Interviewer: An arginine stands out at this site, just beyond a helical stretch rich in glycine and alanine. It belongs to our target, a PH domain-containing protein from Rhodobacterales.

The target sequence is: MAETDLKPDRSAYVRAHAWMAVIGMGGAMAVLWAVDSPHIWTGAAGGLAAIALRGWYMASEELAVVWTLTDTALTGPAERNIPLTQIKTTRAMGSYVQVITRTGDKHLIKYQADPAATLHAIERAKA

The starting minibinder, 65 residues long, is: NNEEKKERRRKLIERIPIYLALYIIFDKLAGDDGELKQFLFVTFVVLVITDIIVGKIDEELEGNQ

This is the structural model for those sequences.
């Protein structure tokens, strides 16, 4: 029967890090400005460099996490197997889809190209 | 999920000393260039803070509650 891989999307990953970069750059510049630092541009450059380095370093780990949706279960790495009957709530949050089980466990399916489509696919399989 | 929290915290703990070592090496290589030293310091601080904040957010969203 149908099995759907819920793969992380590289574009969603880049967009999330772009937002982090904007926040990090702006925050660093604001702090430097508030303390009257002579080189505020280092906040922008340093913030961008930090987020870019983190994004590049973490990409191999984050983009390798693939969840699989089957007719009976939602399975993921690290031995995560969630029977569809145990899924209580499914939420889309930015580029993430959060799955909450009836026991209160929370699972994230990160960096989805279309979180709404992922959410609907899970709800459709659950019904 | 305690195993996942342990692994995430372990990886964070392992990364921070690496960031610090790299910062120290590059800071010494920058010599007396105050602009470059500030750039390196900002990079290090933002990197560490981002790792901590994203890790905490991930823990909250993936917690066993």
């Amino acid at each position: 029967m149908a099995e759907t891989d819920l793969k992380p999307d590289r574009s969603a990953y880049v967009r999330a890090h772009a937002w982090m970069a904007v926040i990090g750059m702006g925050g660093a510049m604001a702090v430097l400005w508030a303390v009257d630092s002579p080189h505020i541009w280092t906040g922008a450059a340093g913030g961008l460099a930090a987020i870019a380095l983190r994004g590049w370093y973490m990409a191999s780990e984050e983009l390798a996490v693939v969840w699989t949706l089957t007719d009976t279960a939602l399975t993921g790495p690290a031995e995560r197997n969630i029977p569809l009957t145990q899924i209580k709530t499914t939420r889309a949050m930015g580029s993430y889809v959060q799955v909450i089980t009836r026991t209160g466990d929370k699972h994230l399916i990160k960096y989805q190209a279309d979180p709404a489509a992922t959410l609907h696919a899970i709800e459709r399989a659950k019904a | 999920n305690n195993e996942e929290k342990k692994e995430r915290r372990r990886k964070l703990i392992e990364r921070i000393p690496i960031y610090l070592a790299l910062y120290i090496i590059f800071d010494k290589l920058a010599g007396d260039d105050g602009e470059l030293k500030q750039f390196l310091f900002v990079t290090f601080v933002v990197l560490v803070i981002t790792d901590i904040i994203v890790g905490k957010i991930d823990e909250e969203l993936e917690g066993n509650q």

How do they meet?

Designer: The binder's second helix lies along that stretch and passes the arginine, target R54. Its first helix and tail add further contacts. All structures and binding changes here are computed predictions, with nothing measured in a laboratory.

Interviewer: We begin with binder edits N1L and E62S. N1 has no stable contact, while E62 rests against target L108. What happens?

Designer: Predicted binding is unchanged, so the parent sequence, our best so far, stays. S62 only grazes target K106, H107 and L108, suggesting that the glutamate's packing adds little at this stage.

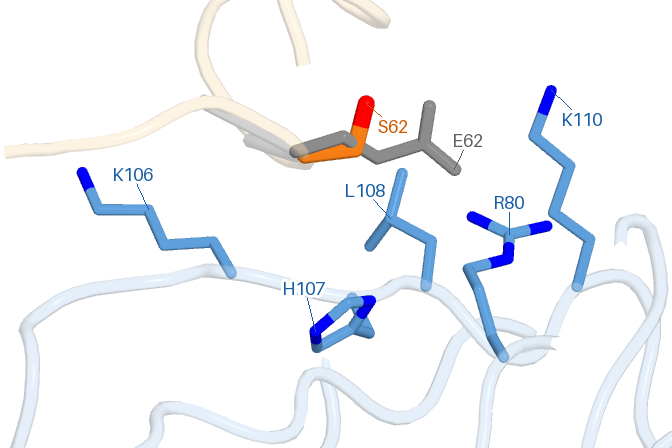
E62S beside target R80, K106, H107, L108 and K110, with the old side chain gray, the new one orange and target residues blue. These views use one predicted model apiece and draw its polar contacts as dashes; the discussion ignores those that don't recur across predictions.

Interviewer: What about I18L, L20F, I25K and N64H? Only N64 engages the target, hydrogen bonding to D105.

Designer: Predicted affinity rises, and all four carry forward. H64 keeps that bond, adds one to the target's T103 backbone and packs against G104, while L18 brushes target Y57. The histidine ring may secure the tail, though its effect isn't isolated.

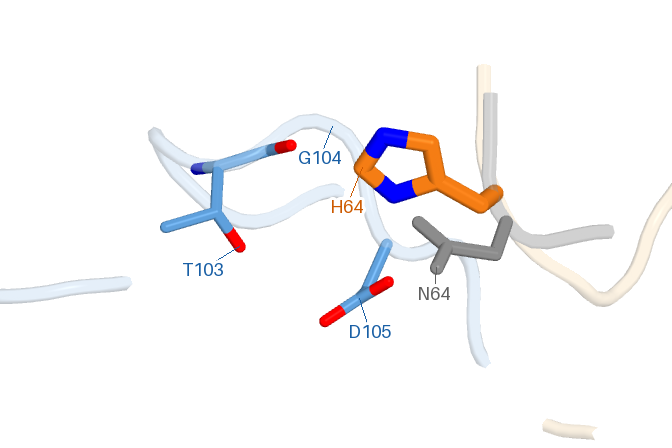
N64H with target T103, G104 and D105.

Interviewer: This round brings F26M and V45L, where neither original residue has a steady target contact.

Designer: The pair is predicted to be neutral and isn't kept. The replacements don't engage the target either, which probably explains it.

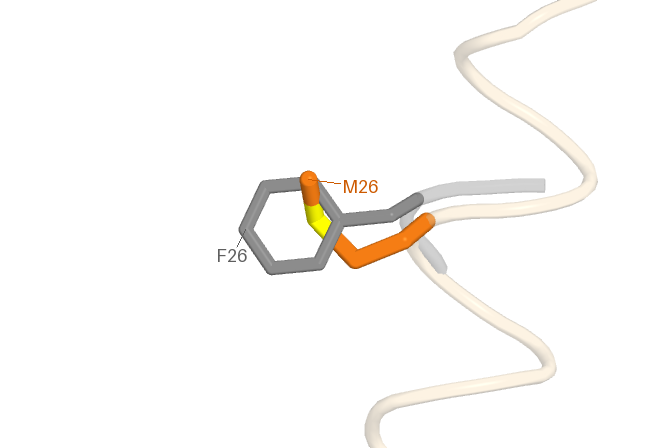
F26M, with no target residue near enough to draw.

Interviewer: And R15V? Binder R15 lies against target Y57 and M58, but near the like charge of target R54.

Designer: Predicted binding is reduced, so arginine stays. Valine scarcely reaches Y57, and binder T50 loses its packing against target R54. The long side chain's reach seems to outweigh any repulsion.

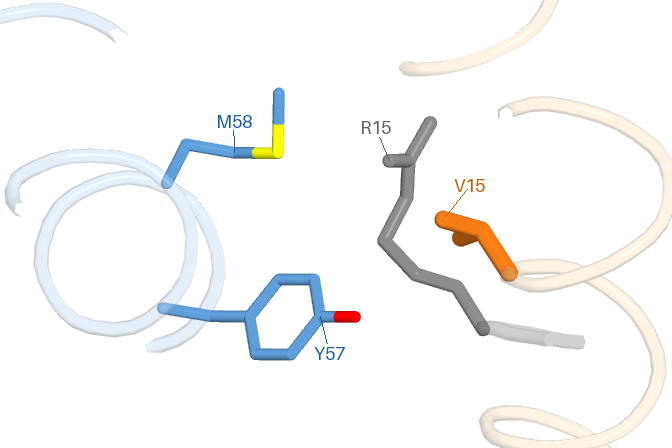
R15V with target Y57 and M58.

Interviewer: Next are N2P and E4F. N2 has no regular partner, and E4 forms a salt bridge with target R80.

Designer: This design ranks higher and becomes the parent sequence. F4 packs against R80, plausibly because an aromatic face suits arginine's flat, charged group. P2 makes no lasting contact but might help start the helix, so either edit could contribute.

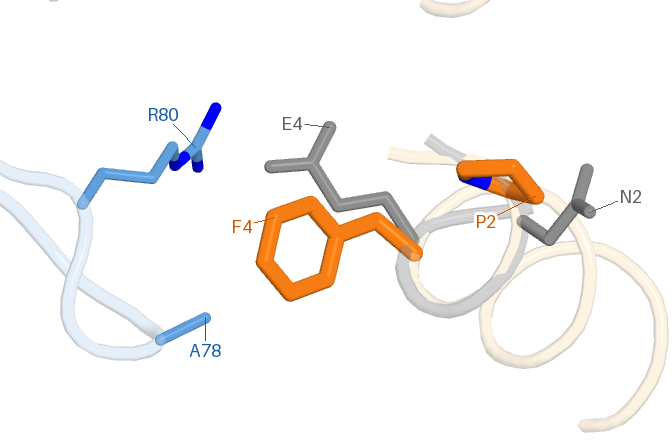
E4F and N2P with target A78 and R80.

Interviewer: How do V54Q and G55F fare? Binder V54 touches target R54, and G55 has no steady contact.

Designer: Predicted binding is improved, and both are kept. Q54 still lies against that arginine, and F55 finds no stable partner. Elsewhere, binder E62 gains a salt bridge with target R80, while binder N1 loses a hydrogen bond to target D105. A shift in fit may be responsible, since the local contacts don't explain it.

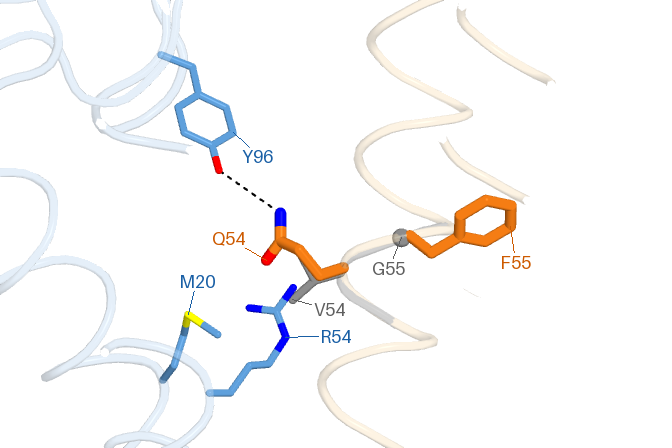
V54Q and G55F with target M20, R54 and Y96.

Interviewer: Now E35W and E62W. E35 packs and hydrogen bonds with target H39 and W41. E62, besides bridging to R80, touches target H107 and L108 and bonds to the latter's backbone.

Designer: Predicted affinity falls sharply, and both glutamates stay. W35 still touches H39 and W41, and W62 touches L108, but the hydrogen bonds and salt bridge are gone. Bulk apparently can't replace those polar contacts, though the blame can't be divided between the edits.

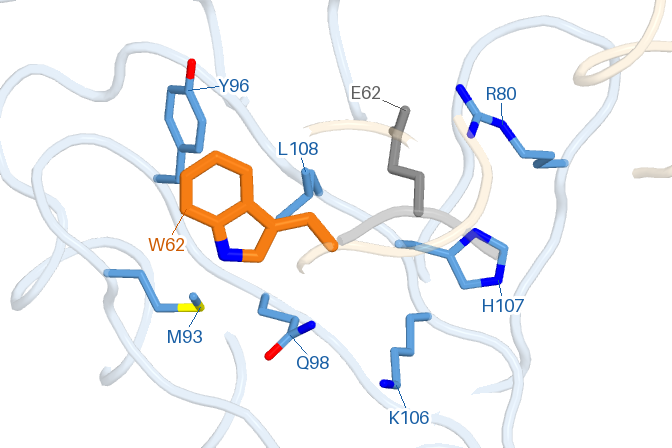
E62W among target residues including R80, H107 and L108.

Interviewer: What does E59L do alone? E59 has no consistent target contact.

Designer: It is predicted to be deleterious and is dropped. Leucine finds no partner either, while binder R8 comes near the like charge of target K110. Removing an acid might upset the charge balance, but direct contacts offer no explanation.

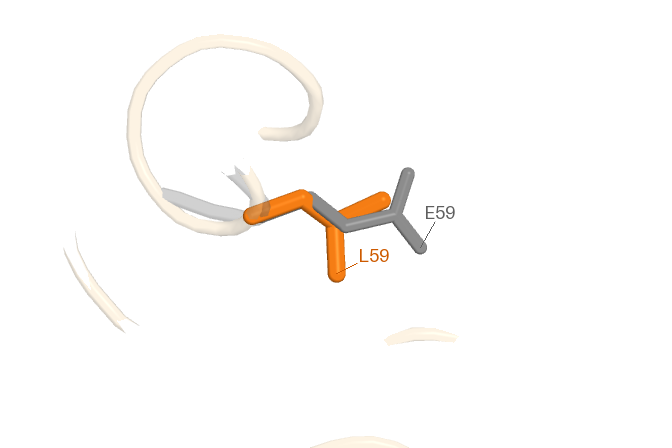
E59L, with no target residue within drawing range.

Interviewer: And I24K with K56F, also at positions without steady target contacts?

Designer: The design ranks about the same, leaving the parent sequence in place. Neither new side chain engages the target, which may be why such different chemistry is tolerated.

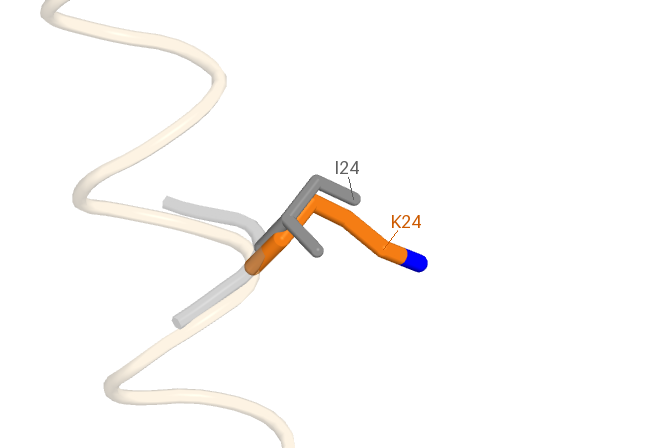
I24K, with no target residue close enough to show.

Interviewer: This round combines Q38L, D51S, E62Q and H64T. Q38 hydrogen bonds to target S37, T42 and the H39 backbone. D51 and E62 pair with target R54 and R80 respectively, and H64 contacts target G104 and D105.

Designer: By the model, this design is far less likely to bind, and nothing is kept. L38 packs against target L32, H39 and T42 without the hydrogen bonds. S51 just grazes R54, Q62 keeps only its packing on target L108, and T64 hardly meets D105. Losing both salt bridges is a plausible cause, but no edit can be singled out.

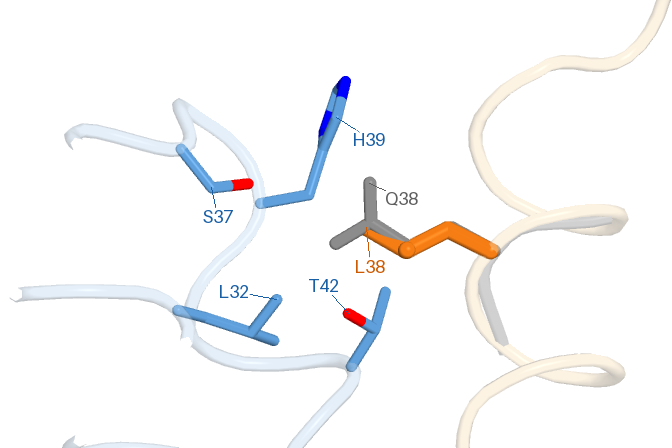
Q38L with target L32, S37, H39 and T42.

Interviewer: What of V42I and G63S? V42 sits against target L32 and G46, and G63 bonds backbone to backbone with target K106.

Designer: Predicted binding is essentially unchanged, so neither is adopted. Both replacements preserve those contacts. Isoleucine resembles valine and a backbone bond needs no particular side chain, which likely accounts for the tolerance.

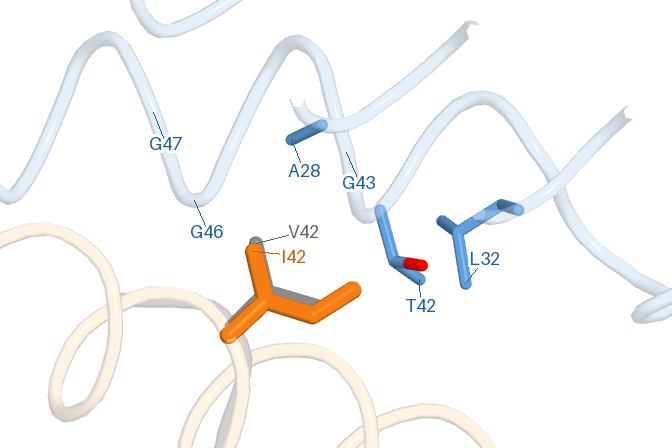
V42I with target residues including L32, T42 and G46.

Interviewer: Then come F4Y and E62Y. Both current residues contact target R80, and E62 also meets target H107 and L108.

Designer: Predicted binding is greatly reduced, and the parent sequence stands. Y4 has no stable contact, Y62 only brushes R80, and binder E60 and G63 lose their backbone bonds to target K106. Disturbing both partners of R80 may loosen the neighboring tail.

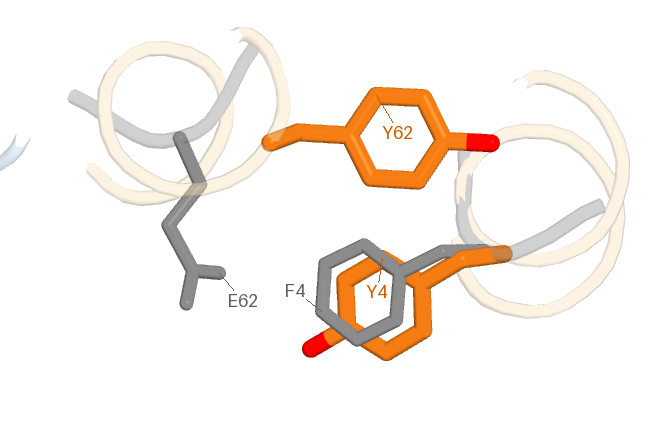
E62Y and F4Y, with the old binder laid onto the new pose and no target residue near enough to draw.

Interviewer: How about D51F and Q54R? Both binder residues lie against target R54, with D51 forming a salt bridge.

Designer: The design ranks far lower and is discarded. The model can't place the binder with confidence, so there are no new contacts to trust. Removing the acid while adding a positive charge beside the target's arginine could well be unfavorable.

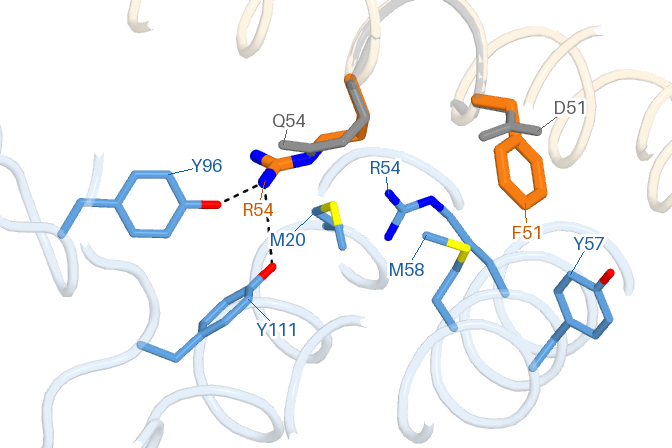
Binder Q54R and D51F with target residues including M20, R54 and Y57.

Interviewer: Next, F4E and H64P. F4 rests on target R80, while H64 touches target G104 and hydrogen bonds to D105.

Designer: Predicted affinity falls, so neither carries forward. E4 regains its salt bridge with R80, but binder E62 loses its own, and P64 only skims G104 and D105. The acids may compete for one arginine, and proline can't donate a hydrogen bond. Either could matter.

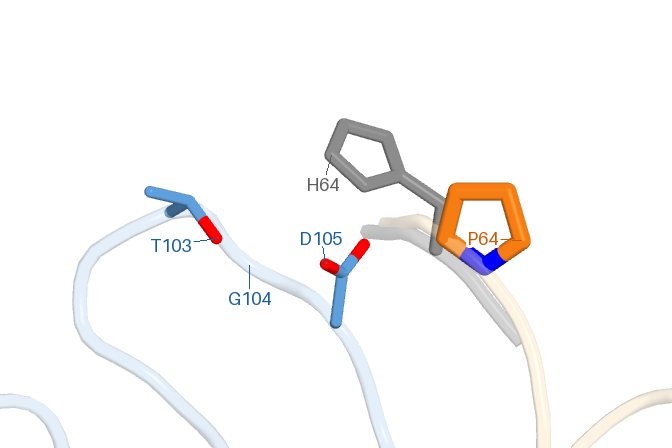
H64P with target T103, G104 and D105.

Interviewer: What happens with K5L? K5 makes no steady contact with the target.

Designer: The edit is predicted to be beneficial and joins the parent sequence. L5 has no stable partner either, but binder E62 gains a salt bridge with target K110, even as binder R8 nears that same positive charge. The effect looks indirect, perhaps through helix stability or reduced positive charge.

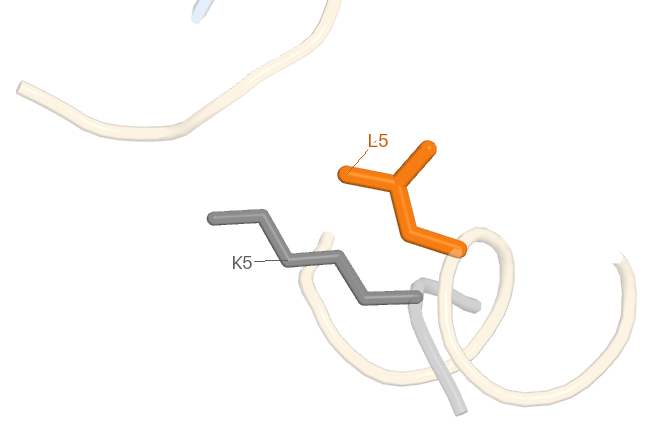
K5L, with no target residue within drawing range.

Interviewer: Now F4E, L29A, T43V and Q54L. On the target, F4 touches R80, T43 touches A49 and A50, and Q54 touches M20 and R54. Binder L29 has no regular partner.

Designer: This combination is less likely to bind, by the model, and is set aside. E4 again pairs with R80 as binder E62 loses that bridge, which fits the idea of competition. V43 packs against target G46 and A50, L54 keeps only M20, and A29 stays unengaged. The cost could be shared among the edits.

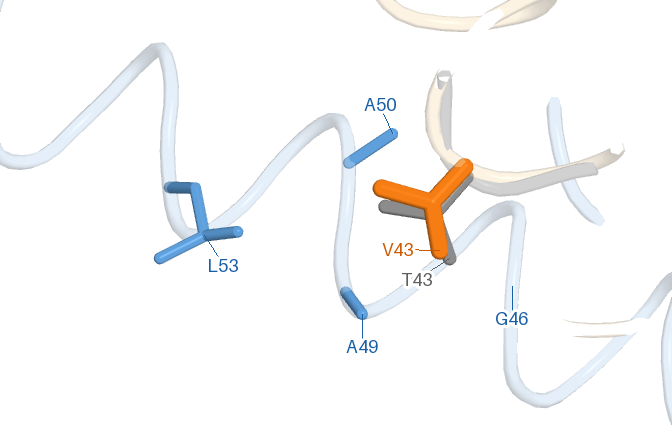
T43V with target G46, A49, A50 and L53.

Interviewer: And V45L by itself? V45 has no lasting target contact.

Designer: It is predicted to be neutral, as it was alongside F26M, and valine stays. Leucine doesn't engage the target either, so this position seems to accept both.

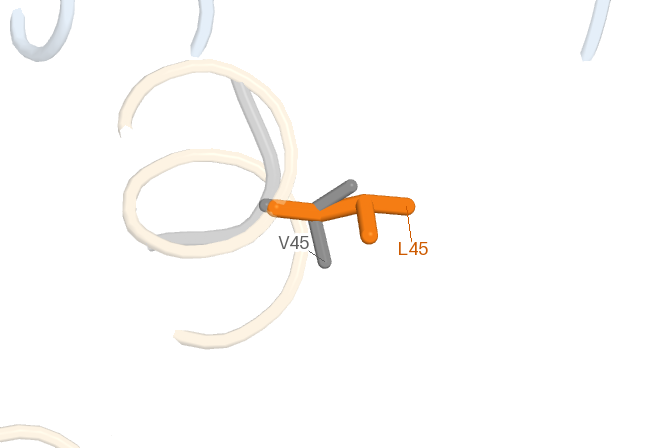
V45L, with no target residue close enough to show.

Interviewer: Which design is best overall?

Designer: The one carrying N2P, E4F, K5L, I18L, L20F, I25K, V54Q, G55F and N64H. It ranks far higher than the start, and its predicted interface is confident.

Its sequence is: NPEFLKERRRKLIERIPLYFALYIKFDKLAGDDGELKQFLFVTFVVLVITDIIQFKIDEELEGHQ

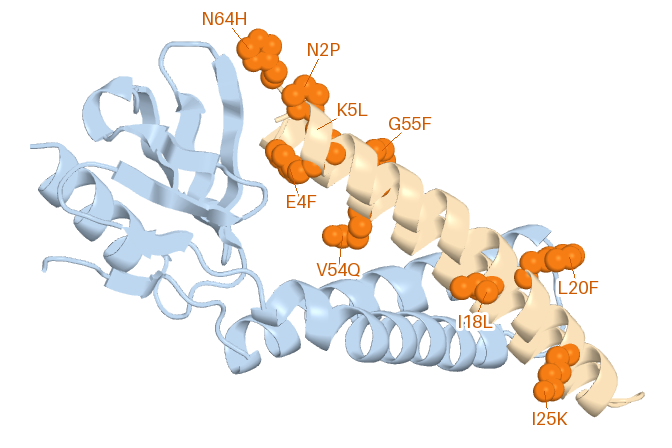
The whole final complex, with the target pale blue, the binder pale orange and side chains that differ from the start as orange spheres.

Interviewer: So what does this target want from a binder?

Designer: The predictions favor a helix that covers the target's small residues from A45 to A50, along with I51, using nonpolar side chains and threonines. Here those are binder F39, V42, T43, V46, L47 and T50, though most were never varied.

Around that core, they favor polar partners: binder E35 and Q38 to hydrogen bond around target H39, an acid at 51 and glutamine at 54 beside target R54, and glutamate at 62 for target R80 and K110. Phenylalanine at binder position 4 appears to suit R80, and a long arginine at 15 reaches target Y57. In the tail, they favor histidine at 64 for target D105 and a backbone able to bond with target K106.

The predictions argue against shortening binder R15 to valine, replacing E59 with leucine, returning an acid to position 4, or trading the salt bridges and hydrogen bonds for bulk. Only the first two rest on single edits; the others are inferred from combinations.